Side-chain swaps in a nanobody against a STAS domain-containing protein

The target is a STAS domain-containing protein from Anaeromyxobacter: MQIDAIRDALDVRVGRTFGASDVRRLQETIEALGPFARLSIDFGAVRQCDDAALARFASLLAWVPGALISVRGLTLHQWRLLTYLGVHPGDEDGAASTANASAS

The starting nanobody, numbered sequentially along its chain, is: EVQLVESGGGLVQPGGSLRLSCAASGYTGSFSFNGWYRQAPGKGREFVAAINRGGRTNYADSVKGRFTISRDNSKNTVYLQMNSLRAEDTAVYYCAAYSLSGDIAKYWGQGTQVTVSS

Folding the sequences together gives this model.
Amino acid sequence: MQIDAIRDALDVRVGRTFGASDVRRLQETIEALGPFARLSIDFGAVRQCDDAALARFASLLAWVPGALISVRGLTLHQWRLLTYLGVHPGDEDGAASTANASAS
Amino acid sequence: EVQLVESGGGLVQPGGSLRLSCAASGYTGSFSFNGWYRQAPGKGREFVAAINRGGRTNYADSVKGRFTISRDNSKNTVYLQMNSLRAEDTAVYYCAAYSLSGDIAKYWGQGTQVTVSS
């Protein structure tokens, strides 16, 4: 997982796997270097995604203050899981919506 | 049980200043972030400002240079200094507190009215 923090933006490219250690690293980065105006997370390279980690990621996104959040490269299953867990377009805390536009 | 209570709202003329306070109780740790949001009648809740434990801040573009968020950890209180107020700043202002360690949680205050009227 590659994380680039530049001023008020956080750009994340997830590697081949997404697990608990990735979510913890994101949480620690956001706490240490936030708040961010923009948060962009790309799952396009992910081949194995832990559903429990994705659920905790959804909780983390719901609580990021003031960020415009963009999530890309989720599978339809993964996007449905985020939506079921309350991550919706139009959520005032910047819930991601761009993954919906990339339906596969 | 975490409670957030806003105070300091009121009626002010354009160009005036107000200082909002948000006192937290029922939480023994420090929050990861504190923030201010506002909601005008008939509109959605809008981000205003946020601050982390270390004092790093972010502001909505509409308030940059006019509003300042600050945090007094000894009093568990967050402030919003609002200068050069405009009619479009009229809203109910809510404070928020965020915990990202352990249990991820967000807490809201009940809101304080700010009215800017010429």
């Amino acid at each position: 997982m590659q994380i680039d923090a530049i001023r008020d933006a956080l750009d994340v490219r997830v590697g081949r796997t997404f697990g608990a250690s990735d979510v913890r690293r994101l949480q620690e980065t956001i706490e240490a270097l936030g708040p961010f105006a923009r948060l962009s997370i790309d799952f396009g390279a992910v081949r194995q995604c832990d559903d429990a980690a994705l659920a905790r990621f959804a909780s983390l996104l719901a609580w990021v203050p003031g960020a415009l959040i963009s999530v890309r490269g989720l599978t339809l299953h993964q996007w449905r899981l985020l939506t079921y867990l309350g991550v919706h377009p139009g959520d005032e805390d910047g819930a991601a919506s761009t993954a919906n536009a990339s339906a596969s | 049980e975490v409670q957030l209570v806003e105070s300091g709202g009121g009626l002010v003329q354009p160009g005036g200043s107000l200082r909002l306070s948000c006192a937290a109780s029922g939480y023994t740790g420090s929050f990861s972030f504190n923030g201010w949001y506002r909601q005008a009648p008939g509109k959605g809740r809008e981000f205003v400002a946020a601050i982390n434990r270390g004092g790093r801040t972010n502001y909505a573009d509409s308030v940059k240079g006019r509003f300042t968020i600050s945090r007094d950890n000894s009093k568990n209180t967050v402030y919003l200094q609002m200068n050069s107020l405009r009619a479009e700043d009229t809203a109910v202002y809510y404070c928020a507190a965020y915990s990202l360690s352990g249990d991820i949680a967000k807490y809201w205050g009940q809101g304080t009215q700010v009215t800017v009227s010429s």

All structures and binding effects here are computed rather than measured, so they may be mistaken.

1. Is L100W, in the binder's CDR3, bad news for predicted binding? No, it's good news. Leucine lies against target Q27, E31 and L60. Tryptophan keeps these contacts and the backbone hydrogen bond to Q27 while adding target I30 and V64, so its larger ring probably covers more nonpolar surface. Binder N52 also gains hydrogen bonds to the target backbone at E31 and A32. This design becomes the current lead.

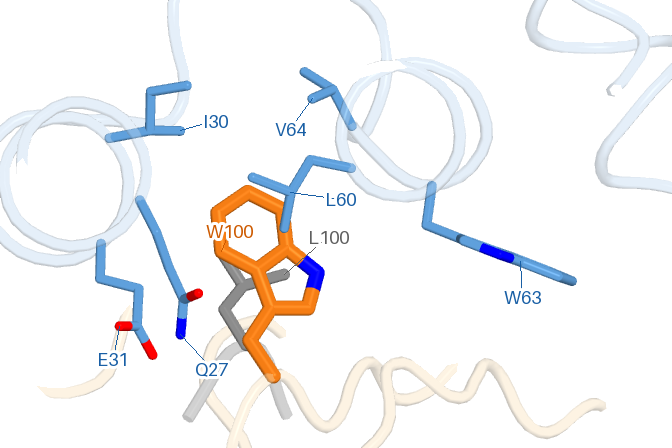
L100W is shown with the old side chain gray, the new one orange, and target Q27, I30, E31, L60, W63 and V64 blue. These views use one predicted model apiece and draw its polar contacts as dashes; a bond that most other predictions lack is treated as absent in the text.

2. Do N52F in CDR2 and Y98T in CDR3 strengthen or weaken the modelled complex? They weaken it. Binder F52 touches target I30, G34, P35 and P65 but gives up asparagine's hydrogen bonds to the target backbone. Binder Y98 rests on target W63 and P65, whereas the short threonine only grazes W63. Either loss could be responsible, and neither swap is kept.

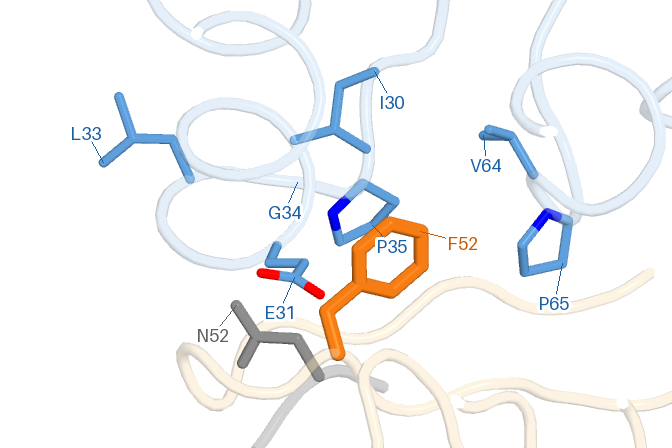
N52F is shown with target I30, E31, G34, P35 and P65.

3. Is N58D, in CDR2, expected to enhance or reduce affinity? It is expected to reduce it. Asparagine meets target P35 and A37, while aspartate retains only P35. A charge may be poorly suited to these nonpolar loop residues. The current lead keeps N58.

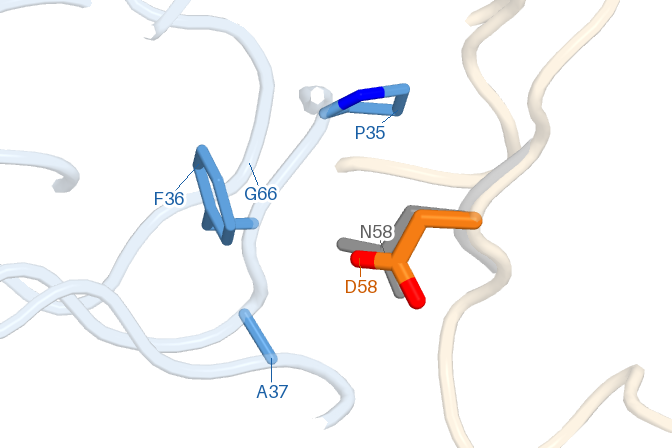
N58D appears beside target P35, F36, A37 and G66.

4. Do F33K in CDR1 and W100N make this a better binder in the predictions? No, a far worse one. In the current lead, F33 covers target I30, E31, G34, P35 and P65, and W100 covers an overlapping patch. The variant cannot be reliably placed on the target. Trading both rings for polar side chains plausibly removes hydrophobic contact, and the pair is dropped.

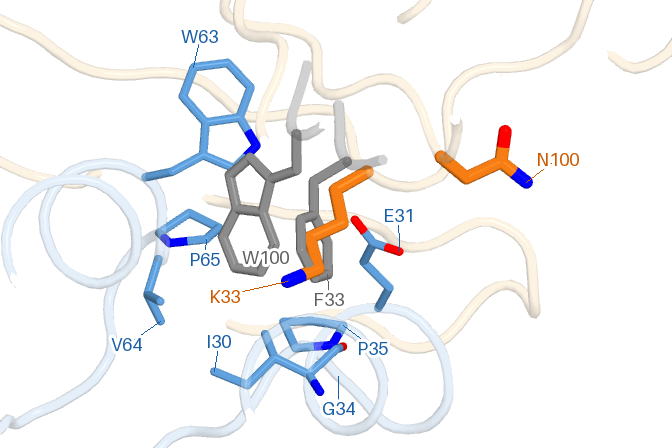
F33K and W100N are shown with target I30, E31, P35, W63 and P65.

5. Is Y98M bad news for computed binding? No, neither good nor bad. Methionine only brushes target W63, where tyrosine lies against both W63 and P65. The lost contact has no clear cost, suggesting that an aromatic ring is dispensable here. The current lead retains Y98.

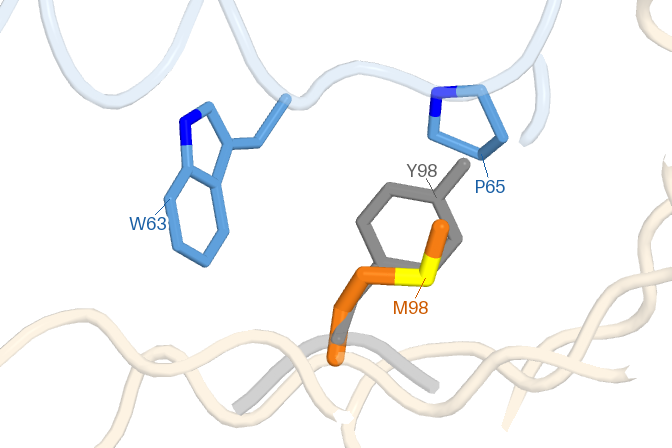
Y98M appears beside target W63 and P65.

6. Do N52Y and the CDR3 swap K106N strengthen or weaken the predicted complex? They weaken it greatly. Binder N52 hydrogen-bonds to the target backbone at E31, A32 and G34, and binder K106 leans on target W63. Tyrosine may be too bulky for the asparagine's site, but the variant's placement is uncertain and the two effects cannot be separated. Both are discarded.

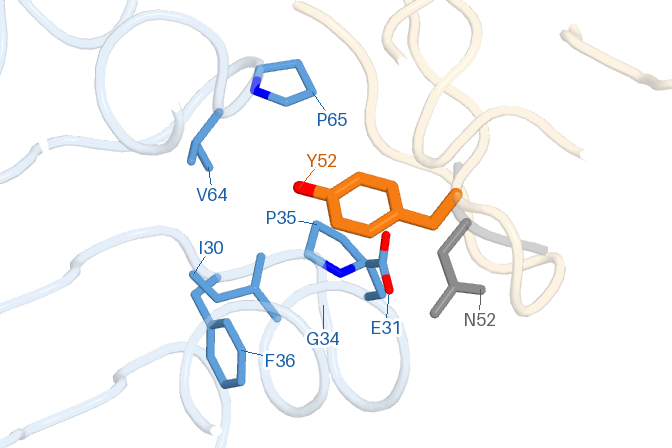
N52Y is shown with target I30, E31, G34, P35 and P65.

7. Is A105D, in CDR3, expected to be affinity-enhancing or affinity-reducing? It is expected to be enhancing. Alanine has no consistent target contact, while aspartate hydrogen-bonds through its backbone to target W63. Binder S99 gains a similar bond, and binder S32 and F33 now touch W63 too. Binder W100 loses its bond to target Q27 and its contacts with I30 and E31. The benefit may come from the loops settling around W63, since no salt bridge appears. This becomes the current lead.

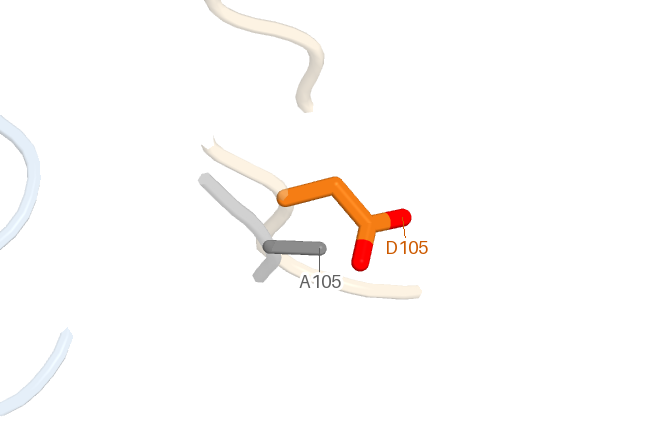
A105D is shown with no target residue close enough to be drawn.

8. Do the CDR1 swaps S32T and F33V make a better predicted binder? No, a much worse one. Binder S32 hydrogen-bonds to target E31, and binder F33 spans target I30, E31, G34, P35, W63 and P65. No dependable arrangement emerges for the variant. Valine is probably too small for that surface, though threonine may contribute. Neither is kept.

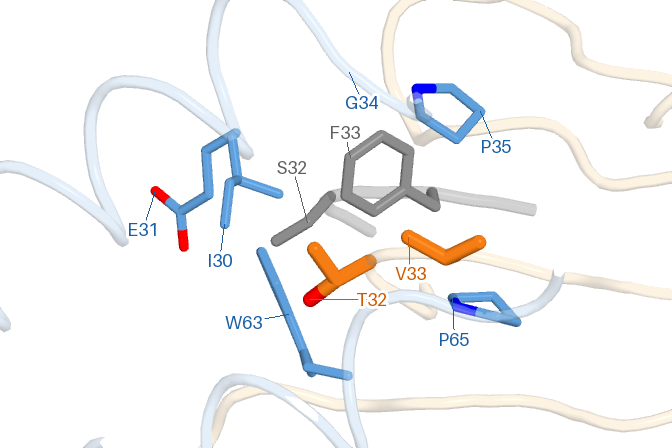
S32T and F33V appear with target I30, E31, G34, P35, W63 and P65.

9. Is the reversal W100L bad news for modelled binding? Yes, very bad news. Tryptophan lies against target Q27, L60 and W63. Leucine touches target E31 and L60 and recovers the backbone bond to Q27, but contact with W63 disappears here and at binder S32 and F33. New hydrogen bonds from binder S101 and G102 apparently cannot replace the broad ring. W100 stays.

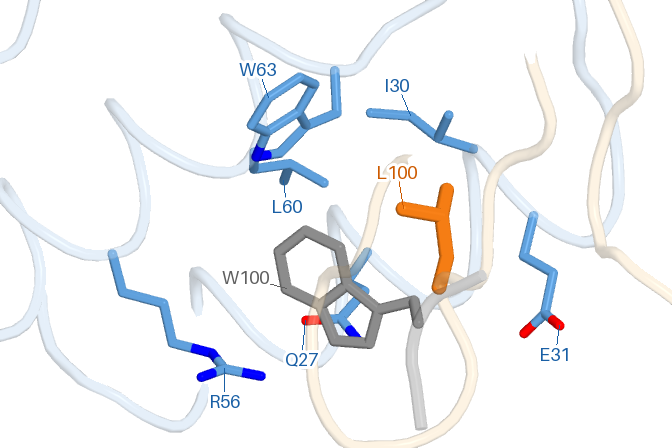
W100L is shown with target Q27, E31, L60 and W63.

10. Do S32G and Y98R strengthen or weaken the computed complex? They weaken it sharply. Glycine lacks serine's hydroxyl for bonding to target E31, and arginine brings a charge to where tyrosine meets target W63 and P65. Either could hurt, but the variant's structure is too uncertain to show how. The current lead stands.

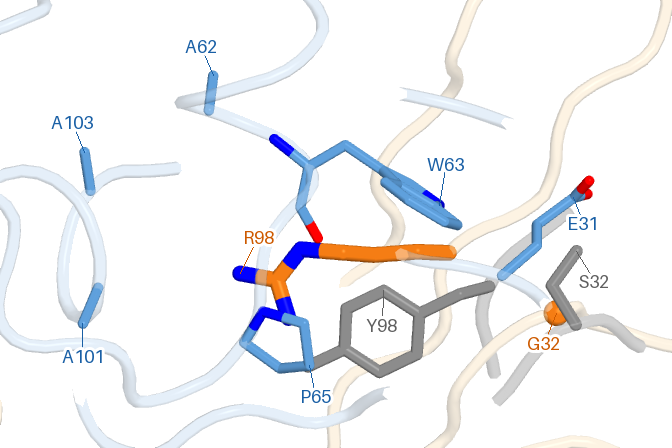
S32G and Y98R appear with target E31, A62, W63 and P65.

11. Are I51P in CDR2 and Y98V expected to raise or lower affinity? They are expected to lower it greatly, and no reliable binding position emerges. Binder I51 hardly reaches target P35, so any harm from proline may come through distorting the binder's strand. Valine may also fall short of target W63 and P65, which tyrosine reaches. Both swaps are dropped.

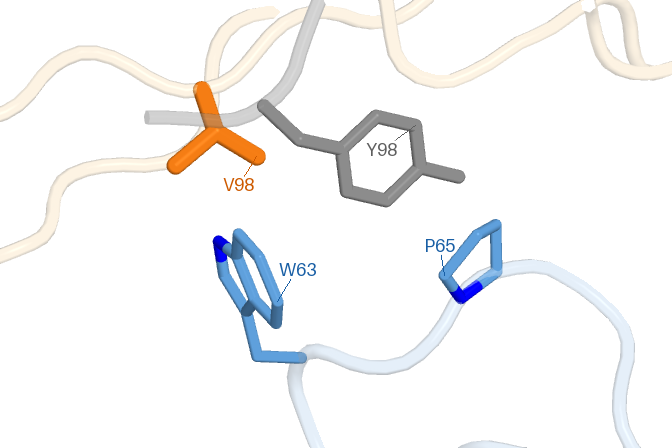
Y98V is shown near target W63 and P65, with the variant laid onto the earlier design's pose.

12. Does S99W, in CDR3, make this a better binder as modelled? No, a worse one. Serine and tryptophan make the same backbone hydrogen bond to target W63, and the ring adds no contact. The contacts do not explain the decline. S99 stays.

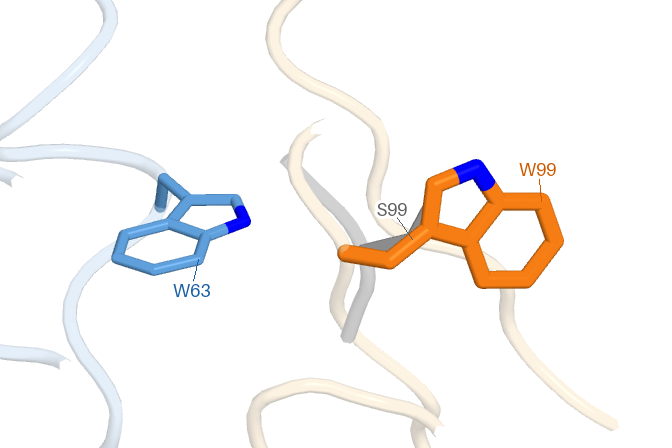
S99W appears beside target W63.

13. Is D105F bad news for predicted affinity? Yes, very bad news. The backbone hydrogen bond to target W63 vanishes, and phenylalanine only skims that residue. Binder G102 gains a backbone bond to target R56, and binder I104 meets target L60, suggesting a shifted loop. Of alanine, phenylalanine and aspartate, only aspartate seems to support the bond to W63, and it is retained.

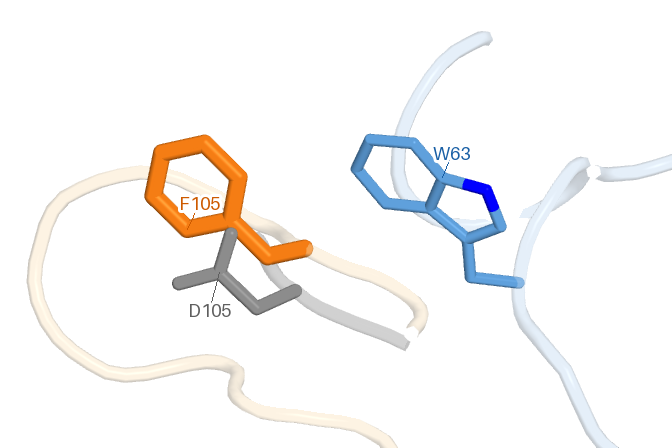
D105F is shown with target W63.

14. Do Y98M and I104P, both in CDR3, strengthen or weaken the modelled complex? They strengthen it. Methionine now preserves tyrosine's contacts with target W63 and P65. Proline keeps isoleucine's contact with W63 but loses target S59. Target R56 gains a salt bridge with binder D103 and a hydrogen bond to the backbone of binder G102, while the binder's framework R45 meets target S102. Since Y98M alone is neutral in trial 5, proline may help by stiffening the loop, though it is never tested alone. Both swaps enter the current lead.

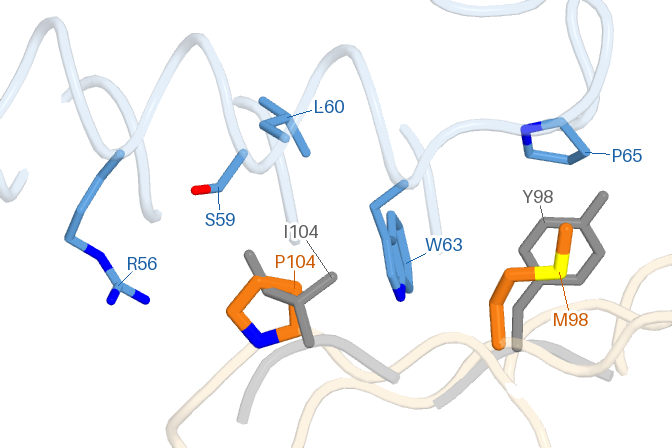
Y98M and I104P appear with target R56, S59, L60, W63 and P65.

15. Is F33L expected to enhance or reduce affinity? It is expected to reduce it severely. Phenylalanine reaches from target I30, E31, G34 and P35 across to W63 and P65, whereas the leucine variant has no trustworthy placement. This lone swap suggests that hydrophobicity is insufficient without a broad, flat ring. F33 stays.

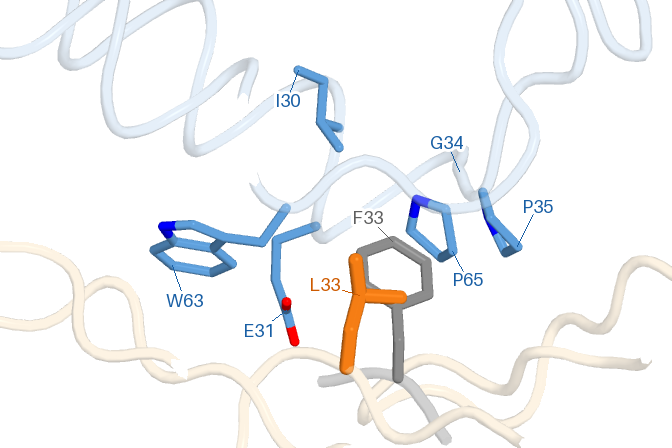
F33L is shown with target I30, E31, G34, P35, W63 and P65.

16. Do T57Y in CDR2 and K106H make a better predicted binder? No, a far worse one. Either residue at binder position 57 scarcely meets target P35. Histidine rests on target W63 but loses lysine's hydrogen bond to the backbone of target A62. Binder M98 also loses target P65, and binder D105 loses its bond to W63. These changes hint at a disturbed CDR3, but neither swap is isolated, and neither is kept.

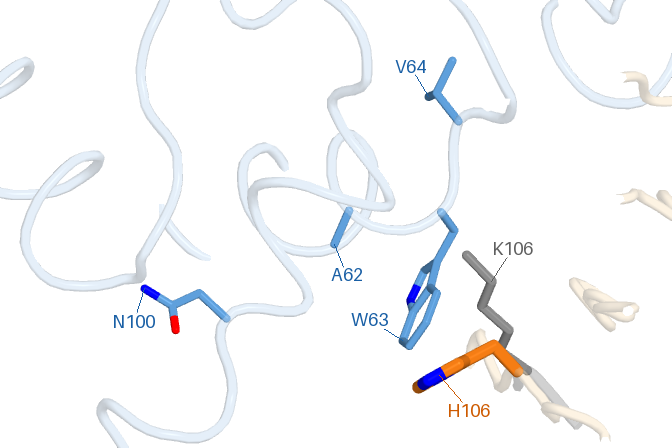
K106H appears with target A62, W63, V64 and N100.

17. Is W100L bad news for computed binding with M98 and P104 in place? Yes, very bad news again. Leucine touches target L60 and W63, as tryptophan does, and trades side-by-side contact with Q27 for a backbone bond to it and contact with E31. However, binder S32 and F33 lose target W63, and binder R45 loses target S102. The larger ring may help seat the wider interface, and it stays.

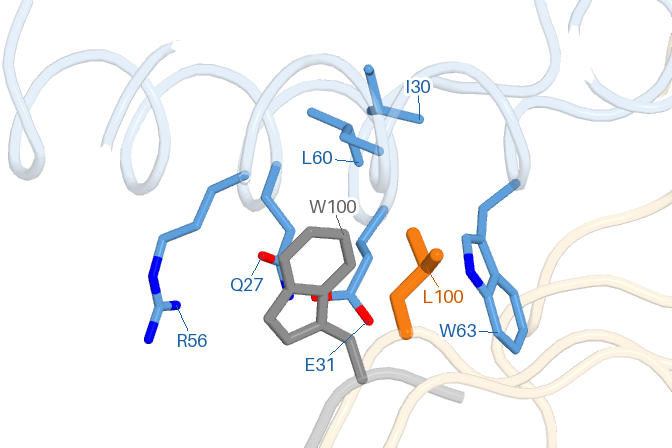
W100L is shown with target Q27, E31, R56, L60 and W63.

18. Do F33H and the CDR2 swap R53F strengthen or weaken the predicted complex? They weaken it greatly, leaving the binder's position uncertain. Histidine offers a smaller, more polar ring to the patch around target I30, P35 and P65, and phenylalanine cannot replace binder R53's salt bridge with target E31. Either may be costly, and the current lead is unchanged.

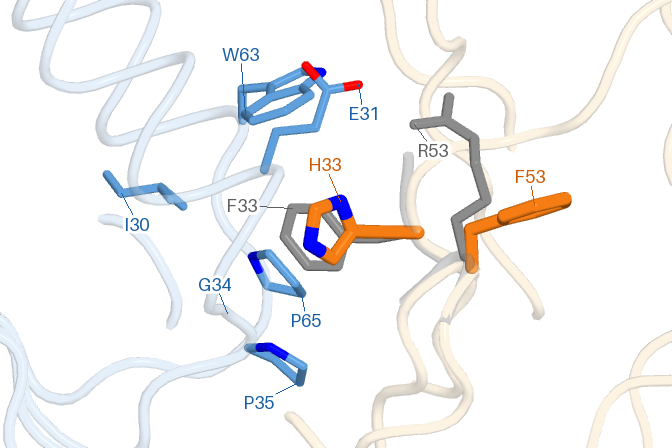
F33H and R53F are shown near target I30, E31, P35, W63 and P65, with the variant laid onto the earlier design's pose.

The best design overall comes from trial 14, carries Y98M, L100W, I104P and A105D, and is predicted to bind far better than the start, with a confidently modelled interface: EVQLVESGGGLVQPGGSLRLSCAASGYTGSFSFNGWYRQAPGKGREFVAAINRGGRTNYADSVKGRFTISRDNSKNTVYLQMNSLRAEDTAVYYCAAMSWSGDPDKYWGQGTQVTVSS

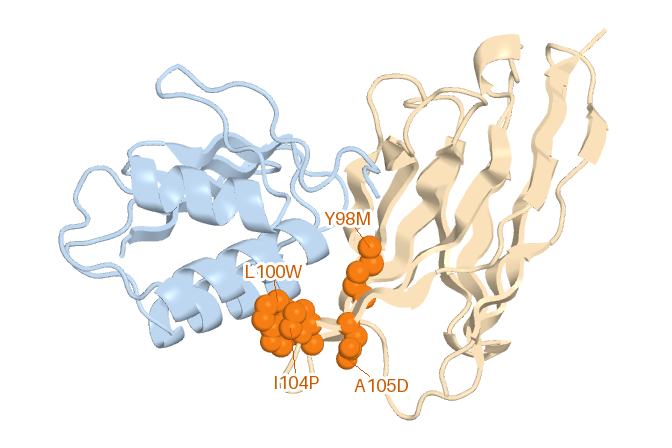
The whole final complex is shown with the target pale blue, the binder pale orange and side chains that differ from the start as orange spheres.

Against this target, the predictions favor large aromatic side chains at two binder positions: F33 across target I30, P35, W63 and P65, and W100 against target Q27, L60 and W63. They also favor a CDR3 gathered around W63, with small S99, acidic D105 and the nonpolar pair M98 and P104. Polar contacts complete the modelled interface. Binder N52, N58 and K106 hydrogen-bond to the target backbone, while binder R53 and D103 pair with target E31 and R56, although only N58 among these is tested alone.

The predictions argue against leucine at binder position 33 or 100, aspartate at 58, and bulky rings at 99 or 105. Paired swaps add a less certain warning against rings at 52, short or charged side chains at 98, and replacing K106.